# Weighing side-chain changes in an antibody against HypA

The target is the hydrogenase maturation factor HypA from Actinomycetota, or possibly one domain of it. The site spans several strands and adjoining loops, and the binder is an antibody Fv, a pair of heavy and light variable domains. All structures and binding effects here are computed predictions, not experimental findings.

Target sequence: MHELSICRSVAGIVARHAAGRRVTRVHLRVGALRQVVPDTLVYCWGLAHADAVGAEALAGSELVVESVPAGVRCRPCGAYSELAVPVLRCAACGTADVVLVSGEEFLVTSFEVATDAVEA

Starting design: VH: QVQLVQSGAEVKKPGASVKVSCKASGYTFTDYVMHWVRQAPGQGLEWMGRIGREPGLVKYAPRLQDRVTMTRDTSTSTVYMELSSLRSEDTAVYYCARQDYEYNYSFDYWGQGTTVTVSS VL: DVVMTQSPLSLPVTLGQPASISCKSSQSLLRGTDHELLNWFQQRPGQSPRRLIYEGSNRDSGVPDRFSGSGSGTDFTLKISRVEAEDVGVYYCMQDLVAPYTFGQGTRLEIK

Structure prediction before any mutation:
């Protein structure tokens, strides 16, 4: 998955929902299993919204990324584990026979707009 | 129909051991983790531990880990809980409870309970 | 250990009236987007516990729709919209995030 392509998709969604308001910050929740680097997403943010329709609303905006760990429930032993890396194994017993609880998130959770008193 | 049928009431002296059985039917026994929970007279519920799908996949409550042993017998679809060095405060109703692995991971079926009385 | 605190511990209710039981955990039980590792059980007099609610808000099969669970993170509520005589018993919340799995103290619901 390409971080620039993700940023372009996010920019399009946010610009559409901003409805012409100037966006200052975008909050994104990304699961560890999405295999993206949060710092790379932040870097690509400035590049991505330059090309999007309505992207002037995003000029100067900040992308804030919350990384969500992979969380699994173990079928053989029943334990819940959060994993720092995308290796889907139970931390208690080592089996790969697990059910995923978290780690595949991709969600724009909110965005903030400028508090200008005068409309354009 | 899922059923968990436990062994009958026991009266024990301090210092003895008790072994409670829980026979499962109506589902694939080897696919599920089993828990034990006890309830002293007039008191709340206390989790004692779980046994996974294999004998070595146990986790015991720290308060009990030196005295509790959980085993399983797949040929009879039965889980056992043995509590040693019994004390009067071990007087309780002992329940087995199945861990639901298909939708969440809480206890979906409970045994009828086994009363263990420890008295001199 | 995760501490689960229920209130009230005793809840006398008039038949047909609503009831509300609070459960607070010492740490967040929310994992991922919407997985609340919090469960509610009912124990009728002389019976084993029965699951009512799993993952904070999902009613178990066969549980009447007058029961509902809500809340997130550390604060959870079980509500009964109209109490019936069969609802007498003790209600427990339980966390299944980390062993040892822990229960609230129980809330005894009685008909006044």
């Amino acid at each position: 998955m390409h971080e620039l392509s993700i940023c372009r998709s996010v920019a399009g969604i946010v610009a559409r929902h901003a409805a012409g308001r100037r966006v200052t910050r975008v909050h994104l929740r990304v699961g560890a299993l999405r295999q993206v680097v949060p710092d790379t997403l932040v870097y690509c943010w400035g590049l991505a919204h330059a090309d999007a329709v309505g992207a002037e609303a995003l000029a100067g905006s900040e992308l804030v990324v919350e990384s969500v760990p992979a969380g699994v429930r173990c079928r053989p032993c029943g334990a819940y584990s959060e994993l720092a890396v995308p290796v889907l194994r139970c931390a208690a017993c080592g089996t790969a026979d697990v059910v995923l609880v978290s780690g595949e998130e991709f969600l724009v959770t909110s965005f903030e707009v400028a508090t200008d008193a005068v409309e354009a | 129909q899922v059923q968990l049928v436990q062994s009958g009431a026991e009266v024990k002296k301090p210092g003895a051991s008790v072994k409670v059985s829980c026979k499962a039917s109506g589902y694939t026994f080897t696919d599920y983790v089993m828990h034990w929970v006890r309830q002293a007279p007039g008191q709340g519920l206390e989790w004692m531990g779980r046994i996974g799908r294999e004998p070595g996949l146990v986790k015991y409550a720290p308060r009990l880990q030196d005295r509790v042993t959980m085993t399983r017998d797949t040929s009879t679809s039965t889980v056992y809980m043995e509590l040693s060095s019994l004390r009067s405060e071990d007087t309780a109703v002992y329940y087995c409870a199945r861990q639901d692995y298909e939708y969440n991971y809480s206890f979906d079926y409970w045994g009828q309970g086994t009363t263990v009385t420890v008295s001199s | 250990d995760v501490v689960m605190t229920q209130s009230p511990l005793s809840l006398p209710v008039t038949l047909g009236q609503p009831a509300s039981i609070s459960c607070k955990s010492s740490q967040s039980l929310l994992r991922g987007t919407d997985h609340e590792l919090l469960n509610w059980f009912q124990q009728r007099p002389g019976q084993s516990p029965r699951r009512l609610i799993y993952e904070g808000s999902n009613r178990d099969s066969g549980v009447p729709d007058r029961f509902s669970g809500s809340g997130s993170g550390t604060d959870f509520t079980l509500k009964i919209s109209r109490v019936e005589a069969e609802d007498v018993g003790v209600y427990y919340c339980m966390q299944d995030l980390v062993a040892p799995y822990t229960f609230g103290q129980g809330t005894r619901l009685e008909i006044k």

Numbering is sequential along each chain and follows no antibody scheme. Antibody residues are labelled heavy or light. At the start, the heavy chain mainly covers target Arg75 through Ala79, while the light chain meets strand residues including target Arg73, Tyr80, Glu82 and Val101. Each candidate is built from, and compared with, the incumbent, the best design so far.

## Light p.Leu97Trp

The predicted call on light p.Leu97Trp is that it greatly reduces binding. Light Leu97, in CDR-L3, rests against the ring of target Tyr80. With tryptophan, the complex cannot be modelled reliably, so the new contacts are unknown. The rigid indole may be too large for the space that leucine fills. The starting design remains the incumbent.

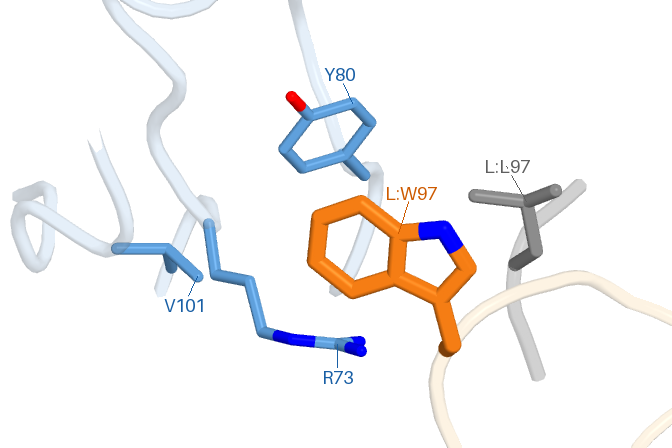
Light p.Leu97Trp, with the old side chain in gray, the new one in orange, and target Arg73, Tyr80 and Val101 in blue. Throughout, dashed lines are the polar contacts of just the one model drawn; some don't hold up in repeat predictions, and the text doesn't count them.

## Light p.Tyr101Phe

Under light p.Tyr101Phe, interaction with the target is expected to be disfavored. This CDR-L3 tyrosine hydrogen-bonds to target Arg73 and to the backbone of target Gly78. Phenylalanine keeps the ring but lacks the hydroxyl, which suggests that the polar tip matters, although the candidate yields no dependable structure to confirm it. Tyrosine stays.

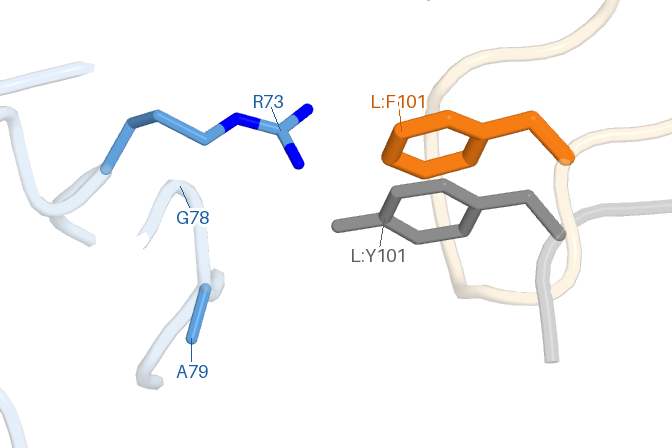
Light p.Tyr101Phe beside target Arg73, Gly78 and Ala79.

## Heavy p.Asn104Met

With heavy p.Asn104Met, predicted affinity improves. The CDR-H3 asparagine makes no lasting contact, whereas methionine lies against target Arg73 and Arg75. Arginine has a hydrocarbon stem beneath its charged tip, and a flexible, nonpolar side chain plausibly suits that surface.

The backbones of heavy Tyr101 and Glu102 also gain hydrogen bonds to target Arg75. Meanwhile, heavy Tyr105 loses its packing against target Arg73, as does light Leu37 against target Tyr80. This candidate becomes the incumbent.

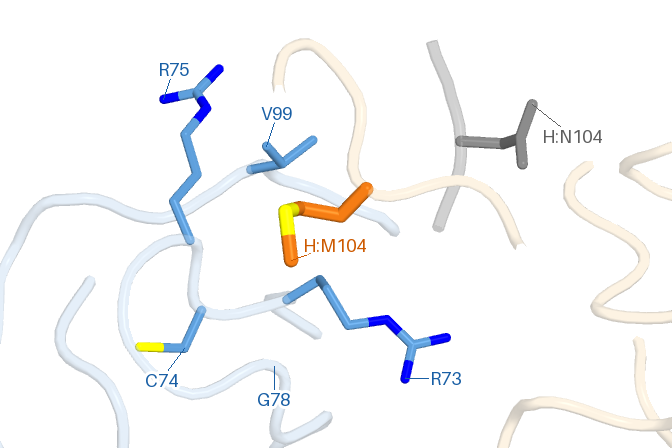
Heavy p.Asn104Met, with the two binders superimposed, near target Arg73, Cys74 and Arg75.

## Heavy p.Met104Asp

If heavy p.Met104Asp is tested, it is predicted to come out far behind the incumbent. Aspartate might seem a natural partner for target Arg73 and Arg75, which methionine touches, yet no trustworthy binding arrangement emerges. Both short polar residues, asparagine and aspartate, trail methionine, so reach and nonpolar surface probably count for more here than opposite charge. Methionine is retained.

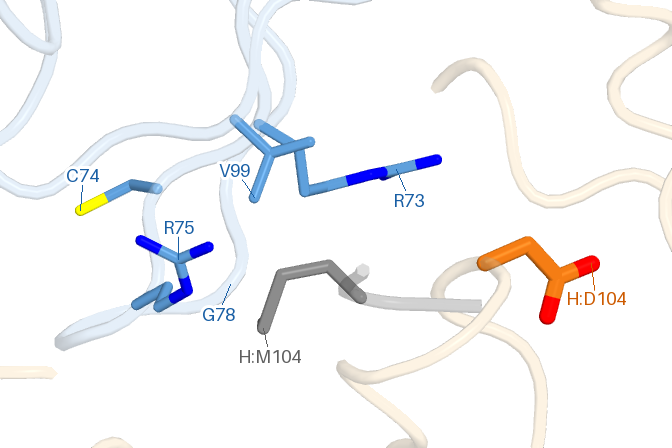
Heavy p.Met104Asp, with the two binders superimposed, near target Arg73, Cys74 and Arg75.

## Light p.Arg31Gly

After light p.Arg31Gly, modelled affinity is lower. Light Arg31, in CDR-L1, lies against target Tyr80 and forms a salt bridge with target Glu82. Glycine only grazes target Tyr80, Val101 and Ser102, and neighboring light Gly32 loses its backbone hydrogen bond to target Arg29.

New contacts appear, including light Thr33 against target Arg29 and heavy Arg53 against target Arg75, but they apparently cannot replace what is lost. The change is dropped.

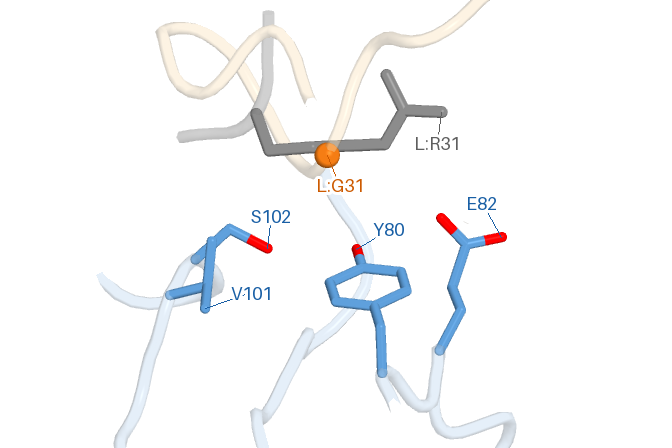
Light p.Arg31Gly with target Tyr80, Glu82, Val101 and Ser102.

## Light p.Gly32His

In the light p.Gly32His candidate, the computed interaction is severely weakened. This CDR-L1 glycine hydrogen-bonds through its backbone to target Arg29, and the histidine version cannot be placed on the target with confidence. Glycine needs little room and permits unusual backbone angles, so histidine may crowd the interface or distort the loop. Glycine stays.

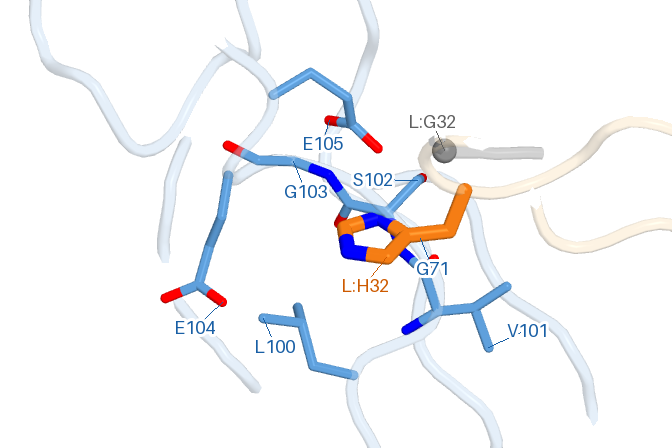
Light p.Gly32His, with the two binders superimposed, near target Val101 through Glu105.

## Light p.Tyr101Ile

For light p.Tyr101Ile, the prediction is a large reduction in binding. Isoleucine's side chain cannot reproduce tyrosine's hydrogen bonds to target Arg73 and the Gly78 backbone, and its own contacts remain uncertain. Both replacements at this position remove the hydroxyl, and trading the flat ring for a branched side chain may add a further cost. The incumbent stands.

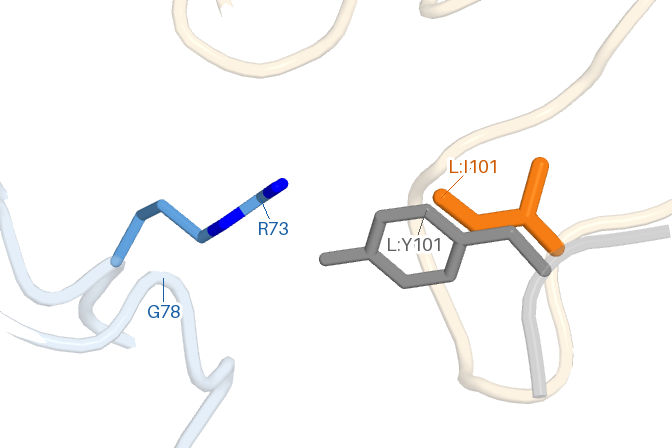
Light p.Tyr101Ile beside target Arg73 and Gly78.

## Light p.Leu37Phe

Under light p.Leu37Phe, interaction with the target is predicted to be favored. In the incumbent, this CDR-L1 leucine only brushes target Arg73 and Val101. Phenylalanine packs against both and against target Tyr80, suggesting that its broad ring fills an underused space.

Target Arg73 also changes partners. It loses its hydrogen bonds with light Asp96 and Tyr101 and its salt bridge with light Asp96. It gains a salt bridge with light Glu55, a hydrogen bond with the backbone of heavy Tyr103, and packing from heavy Tyr105. The benefit may reflect this rearrangement as well as the ring's own contacts. The candidate, which still carries heavy Met104, becomes the incumbent.

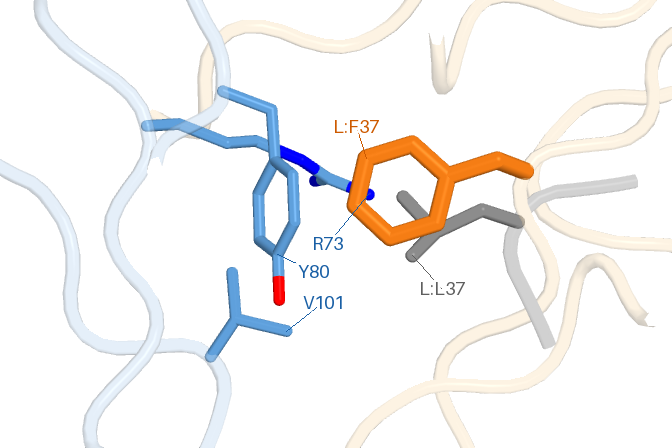
Light p.Leu37Phe among target Arg73, Tyr80 and Val101.

## Light p.Arg31Gln

With light p.Arg31Gln, computed affinity worsens. Glutamine keeps the packing against target Tyr80 and adds a hydrogen bond to it, but the salt bridge to target Glu82 disappears. Contacts also shift around target Arg73, which regains its salt bridge with light Asp96. Since glycine and glutamine both fall short, the charge pair with target Glu82 seems valuable. Arginine is kept.

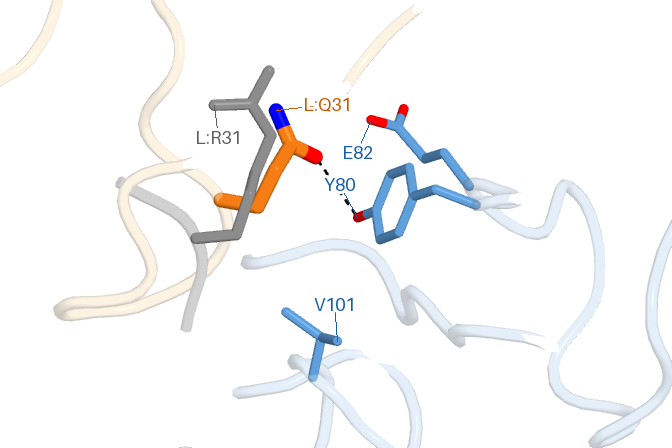
Light p.Arg31Gln with target Tyr80, Glu82 and Val101.

## Heavy p.Arg50Asn

If tested, heavy p.Arg50Asn is expected to come out about level with the incumbent. Heavy Arg50, in CDR-H2, hydrogen-bonds to the backbone of target Cys77 and lies across target Gly78 and Ala79. Asparagine scarcely reaches target Cys77. Heavy Gln99 gains a hydrogen bond to the target Gly78 backbone while light Tyr101 loses one. These contacts do not readily explain why arginine is dispensable. The change is not carried forward.

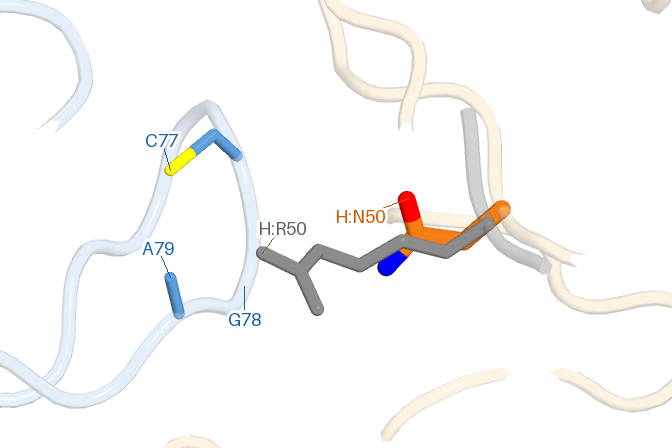
Heavy p.Arg50Asn beside target Cys77, Gly78 and Ala79.

## Heavy p.Arg50Ser

After heavy p.Arg50Ser, predicted affinity is about the same. Serine likewise gives up arginine's contacts for a faint touch on target Cys77. Heavy Gln99 again replaces light Tyr101 in bonding to target Gly78, and now packs against it too. Tolerance of two smaller polar residues suggests that neighbors can compensate here. The incumbent keeps arginine.

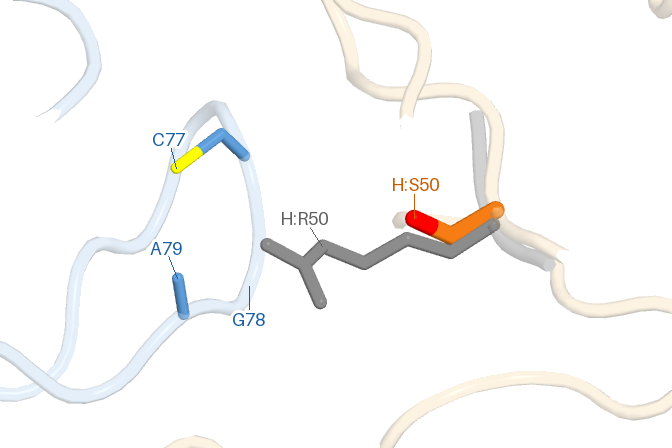
Heavy p.Arg50Ser beside target Cys77, Gly78 and Ala79.

## Light p.Arg31Tyr

In the light p.Arg31Tyr candidate, the modelled interaction is greatly weakened. Tyrosine could in principle stack on target Tyr80, but it cannot replace arginine's salt bridge to target Glu82, and no convincing complex results. It shares the missing charge with glycine and glutamine, and its stiff ring may also be hard to accommodate. Arginine stays.

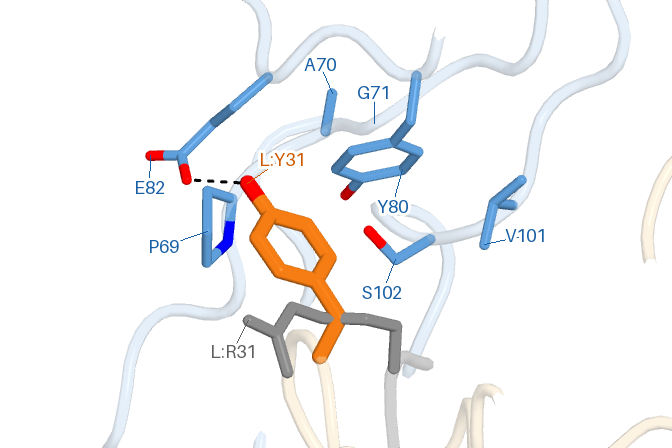
Light p.Arg31Tyr near target Tyr80, Glu82, Val101 and Ser102.

## Heavy p.Gly52Leu

The predicted call on heavy p.Gly52Leu is sharply reduced binding. This CDR-H2 glycine makes only marginal contact with target Pro76 and Cys77, while leucine presses against both and target Cys93. CDR-H3 also gains contacts with target Asp97 and Val99.

However, heavy Arg53 loses its backbone-to-backbone hydrogen bond with target Pro76, and heavy Arg50 no longer packs against target Gly78 and Ala79. The added bulk may keep the loops from seating closely. Glycine is retained.

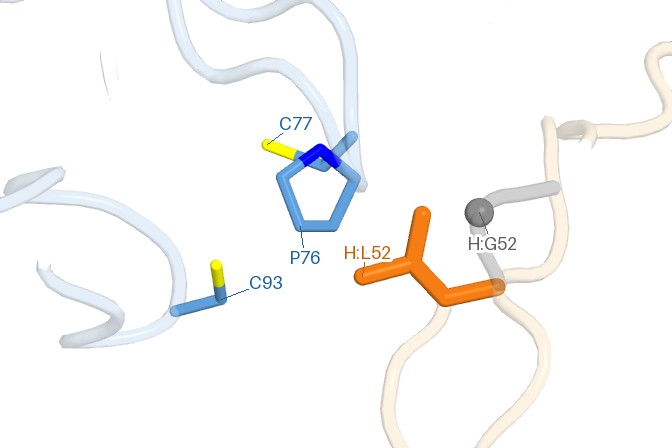
Heavy p.Gly52Leu with target Pro76, Cys77 and Cys93.

## Heavy p.Tyr103Trp

Under heavy p.Tyr103Trp, the predicted interaction is essentially unaffected. At this CDR-H3 position, both residues hydrogen-bond to target Arg73 through their backbone, which may explain why either ring serves. Tryptophan adds packing against target Val99 without a clear benefit, so tyrosine remains.

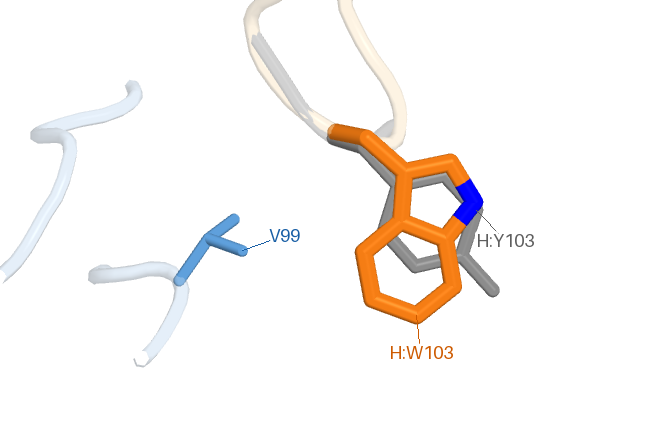
Heavy p.Tyr103Trp beside target Val99.

## Heavy p.Gly52Arg

With heavy p.Gly52Arg, modelled affinity worsens greatly. Like leucine, arginine turns glycine's slight contact into packing against target Pro76, Cys77 and Cys93. Heavy Gln99 gains a hydrogen bond to the target Gly78 backbone, but packing is lost between heavy Arg50 and target Gly78, and between heavy Leu57 and target Cys77. Similar outcomes from nonpolar and charged replacements point to size, or lost backbone freedom, as the likely problem. The change is dropped.

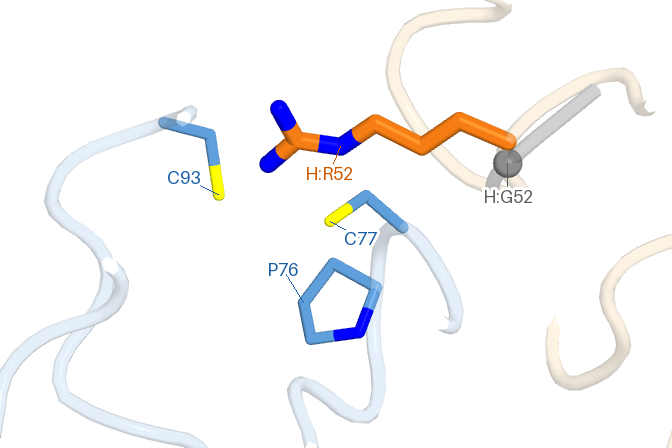
Heavy p.Gly52Arg with target Pro76, Cys77 and Cys93.

## The resulting design

The best design combines heavy p.Asn104Met and light p.Leu37Phe. It is predicted to bind far better than the start, with moderate confidence in the modelled interface.

Final design: VH: QVQLVQSGAEVKKPGASVKVSCKASGYTFTDYVMHWVRQAPGQGLEWMGRIGREPGLVKYAPRLQDRVTMTRDTSTSTVYMELSSLRSEDTAVYYCARQDYEYMYSFDYWGQGTTVTVSS VL: DVVMTQSPLSLPVTLGQPASISCKSSQSLLRGTDHEFLNWFQQRPGQSPRRLIYEGSNRDSGVPDRFSGSGSGTDFTLKISRVEAEDVGVYYCMQDLVAPYTFGQGTRLEIK

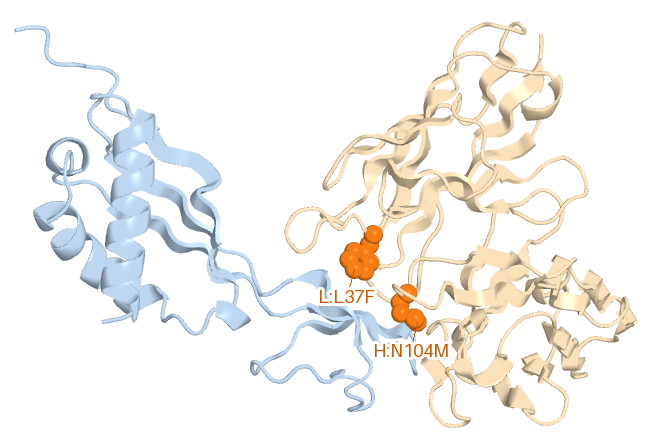
The whole final complex, with the target in pale blue, the antibody in pale orange, and heavy p.Asn104Met and light p.Leu37Phe as orange spheres.

## What HypA asks of a binder

The predictions favor nonpolar packing around target Arg73, Arg75, Tyr80 and Val101, supplied by a flexible methionine at heavy 104, an aromatic phenylalanine at light 37, and leucine rather than tryptophan at light 97. Backbone hydrogen bonds from CDR-H3 hold the two target arginines. Among polar side chains, the predictions favor arginine at light 31, paired with target Glu82, and tyrosine at light 101, whose hydroxyl can reach the target Gly78 backbone.

Heavy 50 tolerates asparagine or serine, and heavy 103 tolerates tryptophan, without a predicted gain. The changes to avoid are short polar residues at heavy 104, loss of the charge at light 31 or the hydroxyl at light 101, and bulky replacements for light Gly32 or heavy Gly52, even when the larger side chain touches more of the target.